Side-chain changes in a minibinder against a Mumia oxidoreductase

Our target is a TIGR03667 family PPOX class F420-dependent oxidoreductase from Mumia.

Target sequence: MGPSNPARSVPAPAPPLRSGKDVGGCRPGQGNTMTFDPTSLPSAVVDRLTAESVVWLTTVTADGEPTPTPVWFVWAQGEVWIRSQPGAAKLDHLAAGPHVALNLNSDYAGNEVVVLNGTGEVRDAMPDTVWDTYVAKYARQISGLDFTPDSFADSYSVPLCVTPTRMRHW

Starting binder sequence: MSDKEKKERIEKIFEKIEKSLDTKDLNIQELKNILDILYGVIQMLDSVEDEELKKEYEKVQEELAEIVEKKIEEKKKQ

The predicted pose of the binder on its target:
């Protein structure tokens, strides 16, 4: 089953807990000074971020309501880049507060989970190399929406960038 | 784009997808491409101001996505 429509909520099955700990925690006695570095994620996670078509972006309304929506995206240099149309609800939410979550689709049983927490912001421009990657990744889908790459960029003219600060995966 | 322009574009997209699903024997990759296009419609609907129009087209998108997903699952069993 594909991801839900953002105007609807569909209960997901509870993810099974896997052995391991949350990313970003330090245990006493380990001498650990690790910080989260989104440029050093496990290769299996990077492969999924590179190849997968949709990530679920959760933004939060001014009243505190989390609102998930599926978006096309590019993973580049530890950041998630998205394009939005002007007037989209996610832009209003980001103006009210920067905290976001991203998750890839899991399998039915809640395995193969990737969740990123971080901050999102509107940027003045998408870097050219990121845009080239975006077009290469989504060329068929852009054409399927009856756009050229240029007309898609003109319509989806608002670049967003999410900087992850924490990850959980299993 | 205005709500009217989005409506016209989305209707053409839905019609094209419905025709493809009715008249072609699509492989798994072609079906996944259609799902990706349907997610693109959701992104376009996110900026639609007319809430009744949004709900109507979200329902159609969900129905088409379910058909495509069922076809993908059937292909995996072959």
């Amino acid at each position: 089953m594909g991801p839900s429509n953002p105007a609807r909520s569909v209960p997901a099955p509870a993810p099974p807990l896997r052995s391991g700990k949350d990313v970003g925690g330090c245990r006493p006695g380990q001498g650990n000074t690790m910080t989260f570095d989104p440029t050093s994620l496990p290769s299996a996670v990077v492969d999924r971020l590179t190849a997968e078509s949709v990530v679920w972006l959760t933004t939060v309304t001014a009243d505190g309501e989390p609102t998930p929506t599926p978006v096309w995206f590019v993973w580049a240099q530890g950041e998630v880049w998205i394009r939005s149309q002007p007037g989209a609800a996610k832009l209003d939410h980001l103006a009210a507060g920067p905290h976001v979550a991203l998750n890839l689709n899991s399998d039915y049983a809640g395995n193969e989970v990737v969740v990123l927490n971080g901050t999102g912001e509107v940027r003045d421009a998408m870097p050219d190399t990121v845009w080239d990657t975006y077009v290469a990744k989504y060329a068929r889908q852009i054409s399927g929406l009856d756009f050229t790459p240029d007309s898609f960029a003109d319509s989806y003219s608002v670049p967003l960038c999410v900087t992850p600060t924490r990850m959980r995966h299993w | 784009m205005s709500d009217k322009e989005k409506k016209e574009r989305i209707e053409k997209i839905f019609e094209k997808i419905e025709k493809s699903l009715d008249t072609k024997d699509l492989n798994i990759q072609e079906l996944k491409n259609i799902l990706d296009i349907l997610y693109g419609v959701i992104q376009m609907l996110d900026s639609v101001e007319d809430e009744e129009l949004k709900k109507e087209y979200e329902k159609v998108q969900e129905e088409l996505a379910e058909i495509v997903e069922k076809k993908i699952e059937e292909k995996k069993k072959q």

All the structures and binding effects we will discuss are computed predictions, and none has been measured.

We begin with N33→D, on the binder's second helix, where the asparagine only grazes target R140 and Q141. In the presence of this mutation, predicted binding appears greatly enhanced. The aspartate rests against R140 and forms a salt bridge with it. Elsewhere, the backbone of binder G40 gains a hydrogen bond to target Y156, while binder Q43 loses one to the backbone of target W72. The likely benefit is a negative charge beside an arginine, with almost no change in size. This variant becomes our working design.

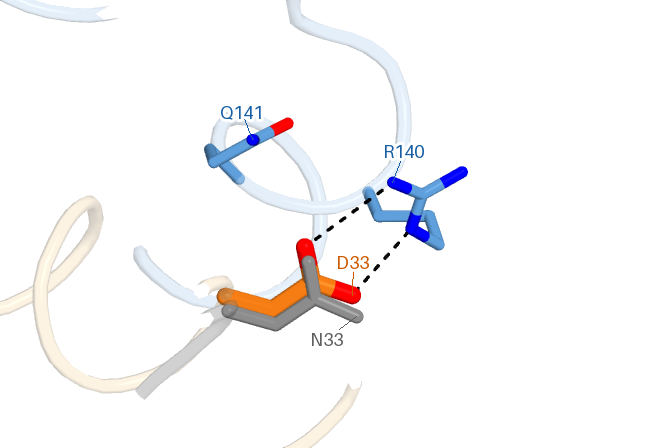
N33→D, with the old side chain in gray, the new one in orange, and target R140 and Q141 in blue. The close-ups each come from a single predicted structure, whose polar contacts are dashed; only those that persist from model to model count as bonds in the text.

Next we take D46→Y with S47→D, farther along that helix. Both original residues touch target A88; D46 also forms a salt bridge with target K90, and S47 a hydrogen bond with target Q85. With this pair, the binder is predicted to rank far below the working design. The tyrosine reaches target A89 but gives up the salt bridge, and the new aspartate only brushes target Q85 and P86. Either lost polar contact could matter, and we cannot separate them here.

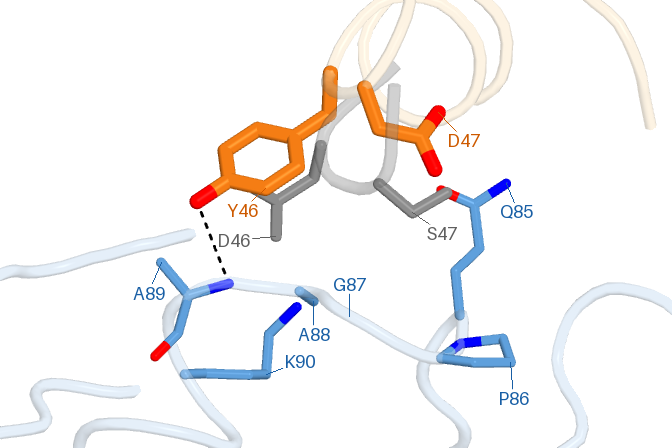
D46→Y and S47→D beside the target stretch from Q85 to K90.

Now consider Y39→A. This tyrosine, midway along the second helix, lies against target V54 and P70. With alanine there, modelled binding weakens. The remaining methyl group hardly reaches target V54 and W72, so it probably leaves too much of this nonpolar patch uncovered. We keep the tyrosine.

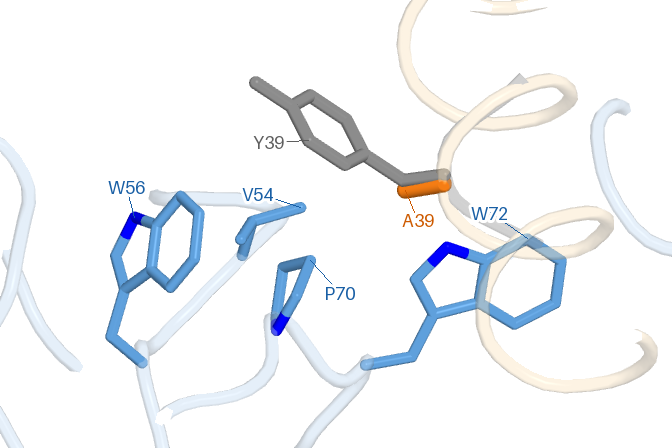
Y39→A with target V54, W56, P70 and W72.

The next variant combines I13→K and D46→I. I13, on the first helix, contacts target L145, while D46 meets target A88 and K90. In the presence of both mutations, predicted binding appears sharply diminished. The binder cannot be placed reliably on the target, so we have no new contacts to read. Plausibly, a charge is unwelcome beside leucine, and isoleucine cannot replace an acid beside lysine.

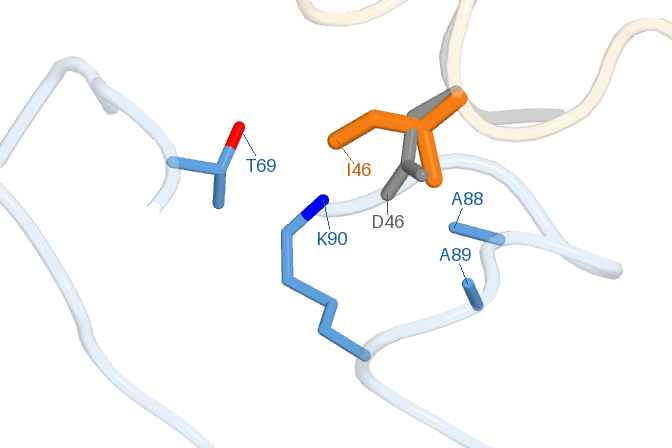
D46→I, laid onto the earlier design's pose, with target T69, A88, A89 and K90.

What about K6→H? This first-helix lysine makes only glancing contact with target Q85. With histidine, the binder is expected to rank alongside the working design. The histidine hydrogen-bonds to Q85, binder S47 shifts its packing from target A88 to Q85, and the bond from binder G40 to target Y156 disappears. These changes may simply balance out, and we do not carry the mutation forward.

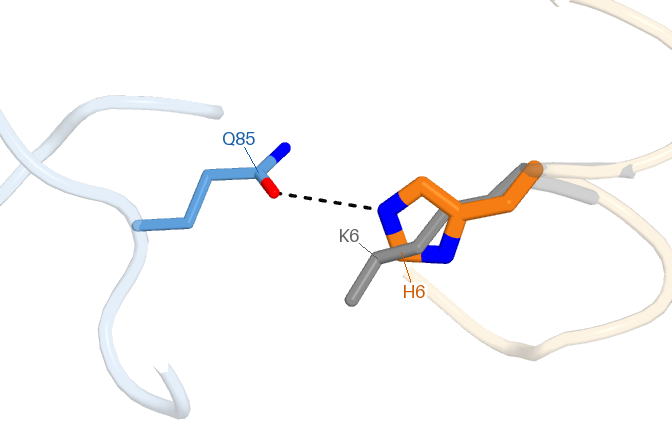
K6→H beside target Q85.

Back on the second helix, we pair V41→I with S47→E. The valine scarcely meets target L145, and the serine bonds to target Q85 while touching A88. With these mutations, computed binding weakens substantially. Isoleucine stays just as marginal. Glutamate contacts Q85 and A88 and forms a salt bridge with target K90, but the serine's hydrogen bond is gone, binder D46 leaves A88, and binder D36 and G40 lose backbone hydrogen bonds. The longer acid may crowd this loop, though we cannot exclude an effect of the isoleucine.

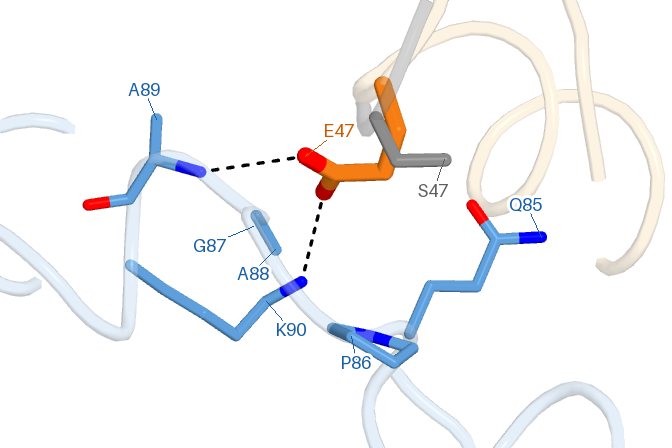
S47→E along the target segment from Q85 to K90.

We return to the lysine that grazes target Q85, this time with K6→L. In its presence, modelled binding appears strongly diminished. Leucine finds no lasting partner on the target. Binder M44 gains contact with target L145, while binder G40 and S47 lose their contacts with target Y156 and A88, respectively. Those same losses accompany the neutral histidine variant, so the contacts do not explain this drop.

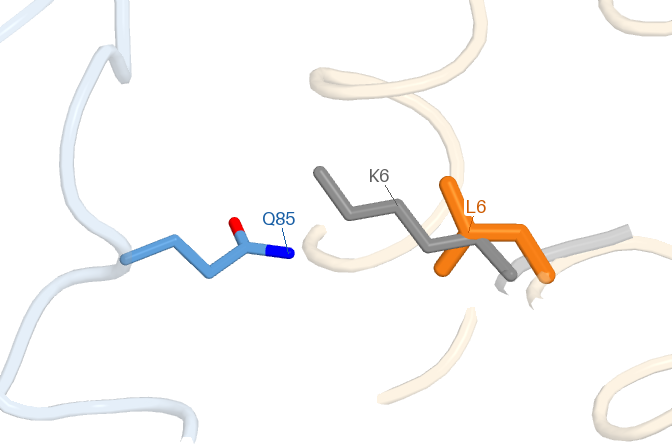
K6→L with target Q85.

Now we try Q43→M, on the second helix. In the working design, this glutamine touches target V71 and hydrogen-bonds to target T69, K90 and the backbone of P70. With methionine, the binder is predicted to rank above the working design. The new side chain nestles against target V71, W72 and Y156, and neighboring binder M44 also reaches Y156. A flexible, nonpolar chain among aromatic rings probably repays the lost hydrogen bonds. M43 joins D33 in the working design.

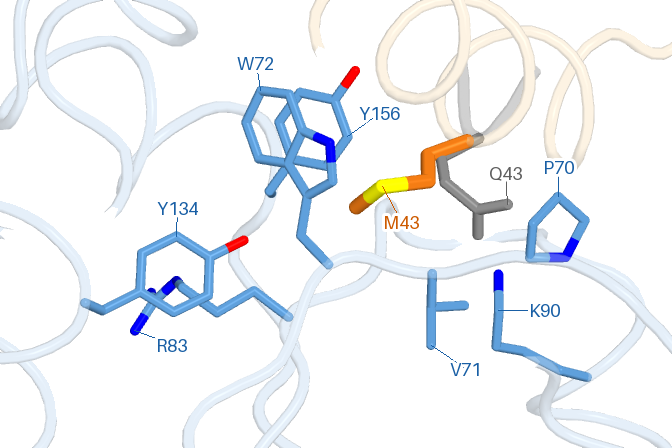
Q43→M among target residues including P70, V71, W72, K90 and Y156.

Our next mutation is Y39→W, replacing the tyrosine that covers target V54 and P70. With tryptophan, predicted binding weakens greatly. The larger ring keeps both contacts and adds target W56, but binder I37 loses target L145, and binder D36 and G40 lose their backbone hydrogen bonds. The bulk may keep the rest of the helix from seating properly.

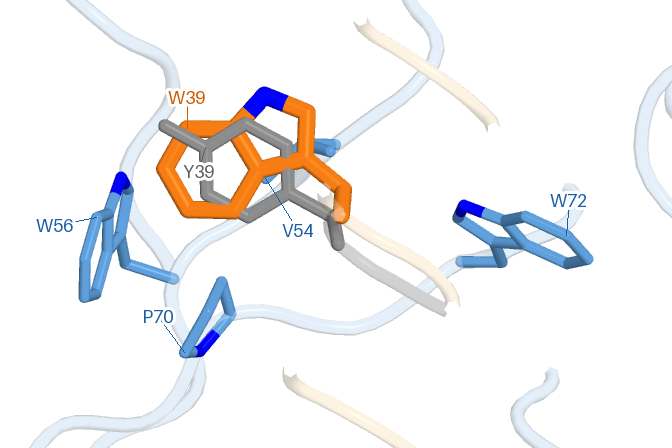
Y39→W with target V54, W56, P70 and W72.

Then we have I37→G together with M43→Q. On the second helix, I37 lies against target Q141, G144 and L145, and M43 against target V71, W72 and Y156. In the presence of this pair, computed binding appears greatly diminished, and no dependable bound arrangement emerges. We have already seen glutamine rank below methionine. Glycine probably adds to the cost by removing a nonpolar side chain and loosening the helix.

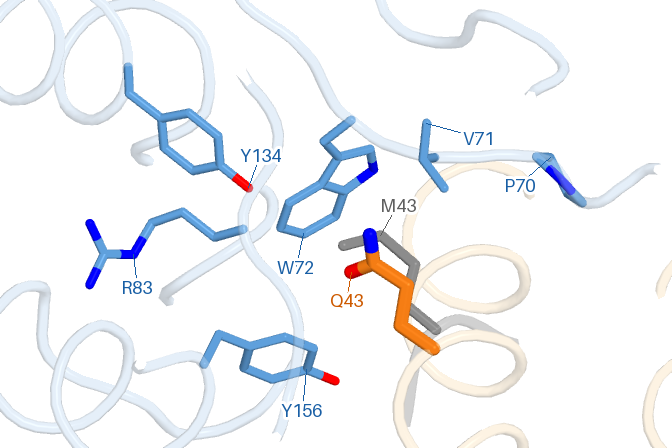
M43→Q with target residues including V71, W72 and Y156.

Consider I13→L with D36→I. I13 contacts target L145. D36, on the second helix, hydrogen-bonds to target S53 and Q141, and through its backbone to W72. With these mutations, the binder is expected to rank far below the working design. Leucine only skims target G144 and L145. The new I36 keeps the backbone bond and touches target S53, W72, Y138 and Q141, but its side chain cannot form hydrogen bonds. Looser packing at one site, lost polar bonds at the other, or both may be responsible.

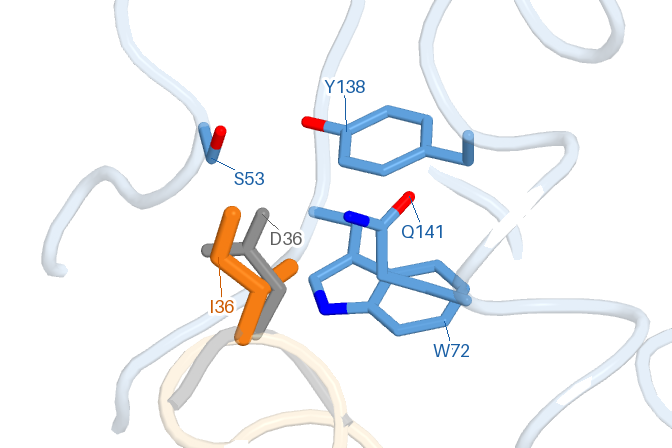
D36→I among target S53, W72, Y138 and Q141.

Here is D46→N on its own, at the aspartate that touches target A88 and pairs with K90. With asparagine, modelled binding weakens sharply. The amide bonds to target T69 instead, and binder D36, G40 and M44 also lose contacts. Because the two side chains are so close in size, we can infer that the charge facing K90 matters.

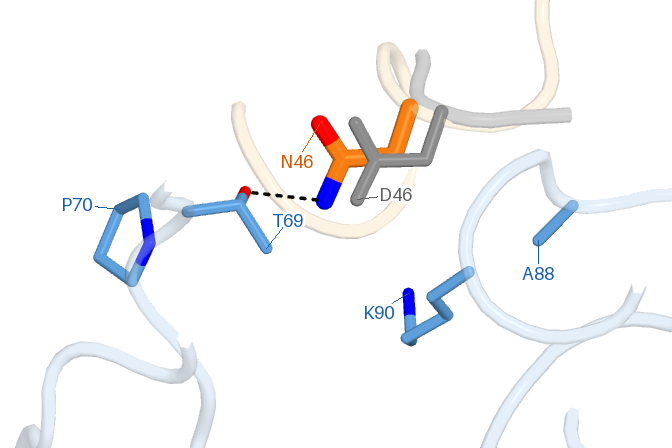
D46→N with target T69, P70, A88 and K90.

We turn to D33→R, where the aspartate forms a salt bridge with target R140. In the presence of arginine, predicted binding appears severely diminished. Two positive charges now sit close together, the binder shifts, and binder D36 loses its hydrogen bonds to target S53, W72 and Q141. Repulsion is the likely cause, in keeping with the earlier gain from an acid here.

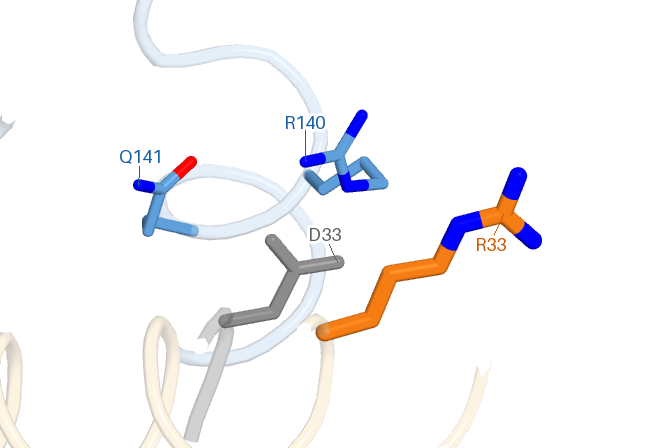
D33→R beside target R140 and Q141.

Next, M43→F accompanies D46→N. The methionine contacts target V71, W72 and Y156, and the aspartate target A88 and K90. With both mutations, the binder is predicted to rank far below the working design, and its position on the target is uncertain. A rigid ring might fit less easily than methionine, but D46→N is already costly alone, so we cannot judge the phenylalanine.

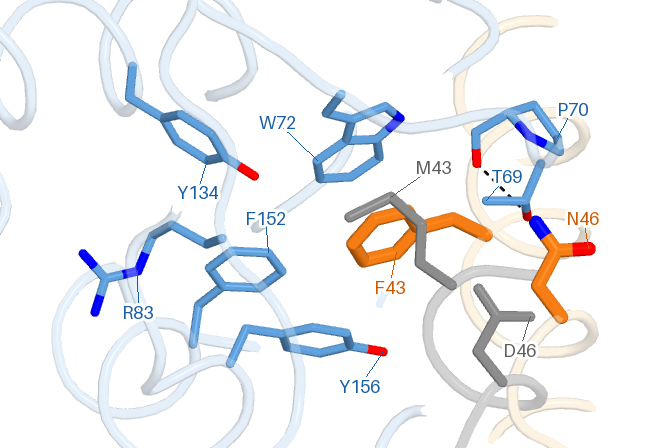
M43→F and D46→N with target residues including T69, P70, W72 and Y156.

Now take Q29→E with Y39→I. Q29, early in the second helix, just reaches target R140, and Y39 rests on target V54 and P70. With this pair, predicted binding improves. Glutamate forms its own salt bridge with R140, while isoleucine keeps the tyrosine's partners and adds target V71 and W72. Added attraction and a more compact fit could both contribute, though neither mutation is tested alone. We keep both.

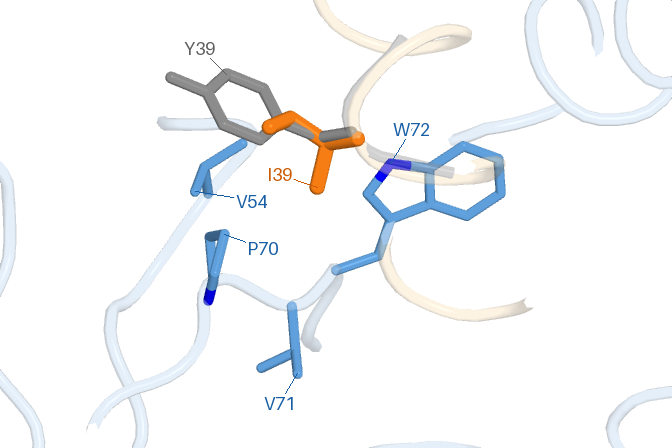
Y39→I with target V54, P70, V71 and W72.

That gives us the best design of the series, carrying Q29→E, N33→D, Y39→I and Q43→M. It is predicted to bind far better than the start, and its interface is modelled with confidence.

Final binder sequence: MSDKEKKERIEKIFEKIEKSLDTKDLNIEELKDILDILIGVIMMLDSVEDEELKKEYEKVQEELAEIVEKKIEEKKKQ

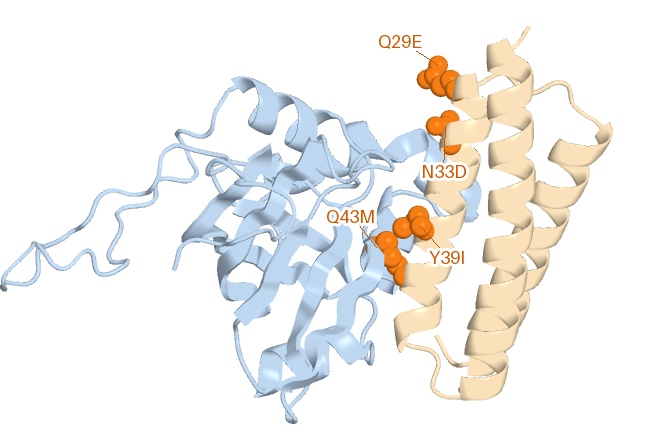
The whole final complex, with the target in pale blue, the binder in pale orange, and side chains that differ from the start as orange spheres.

So what does this target want? The predictions favor acids on both sides of a nonpolar center along the binder's second helix. D33 faces target R140 and D46 faces target K90, and single mutations support both. Binder E29 also pairs with R140, D36 bonds to target S53 and Q141, and the small S47 bonds to target Q85, although our evidence for those three comes from paired mutations.

In the center, the predictions favor methionine at binder position 43 against target V71, W72 and Y156, and isoleucine or tyrosine at 39 over target V54 and P70. The binder's nonpolar I13 and I37 cover target L145. The predictions argue against a positive charge at binder position 33, losing the charge at 46, alanine or tryptophan at 39, and, for unclear reasons, leucine at 6.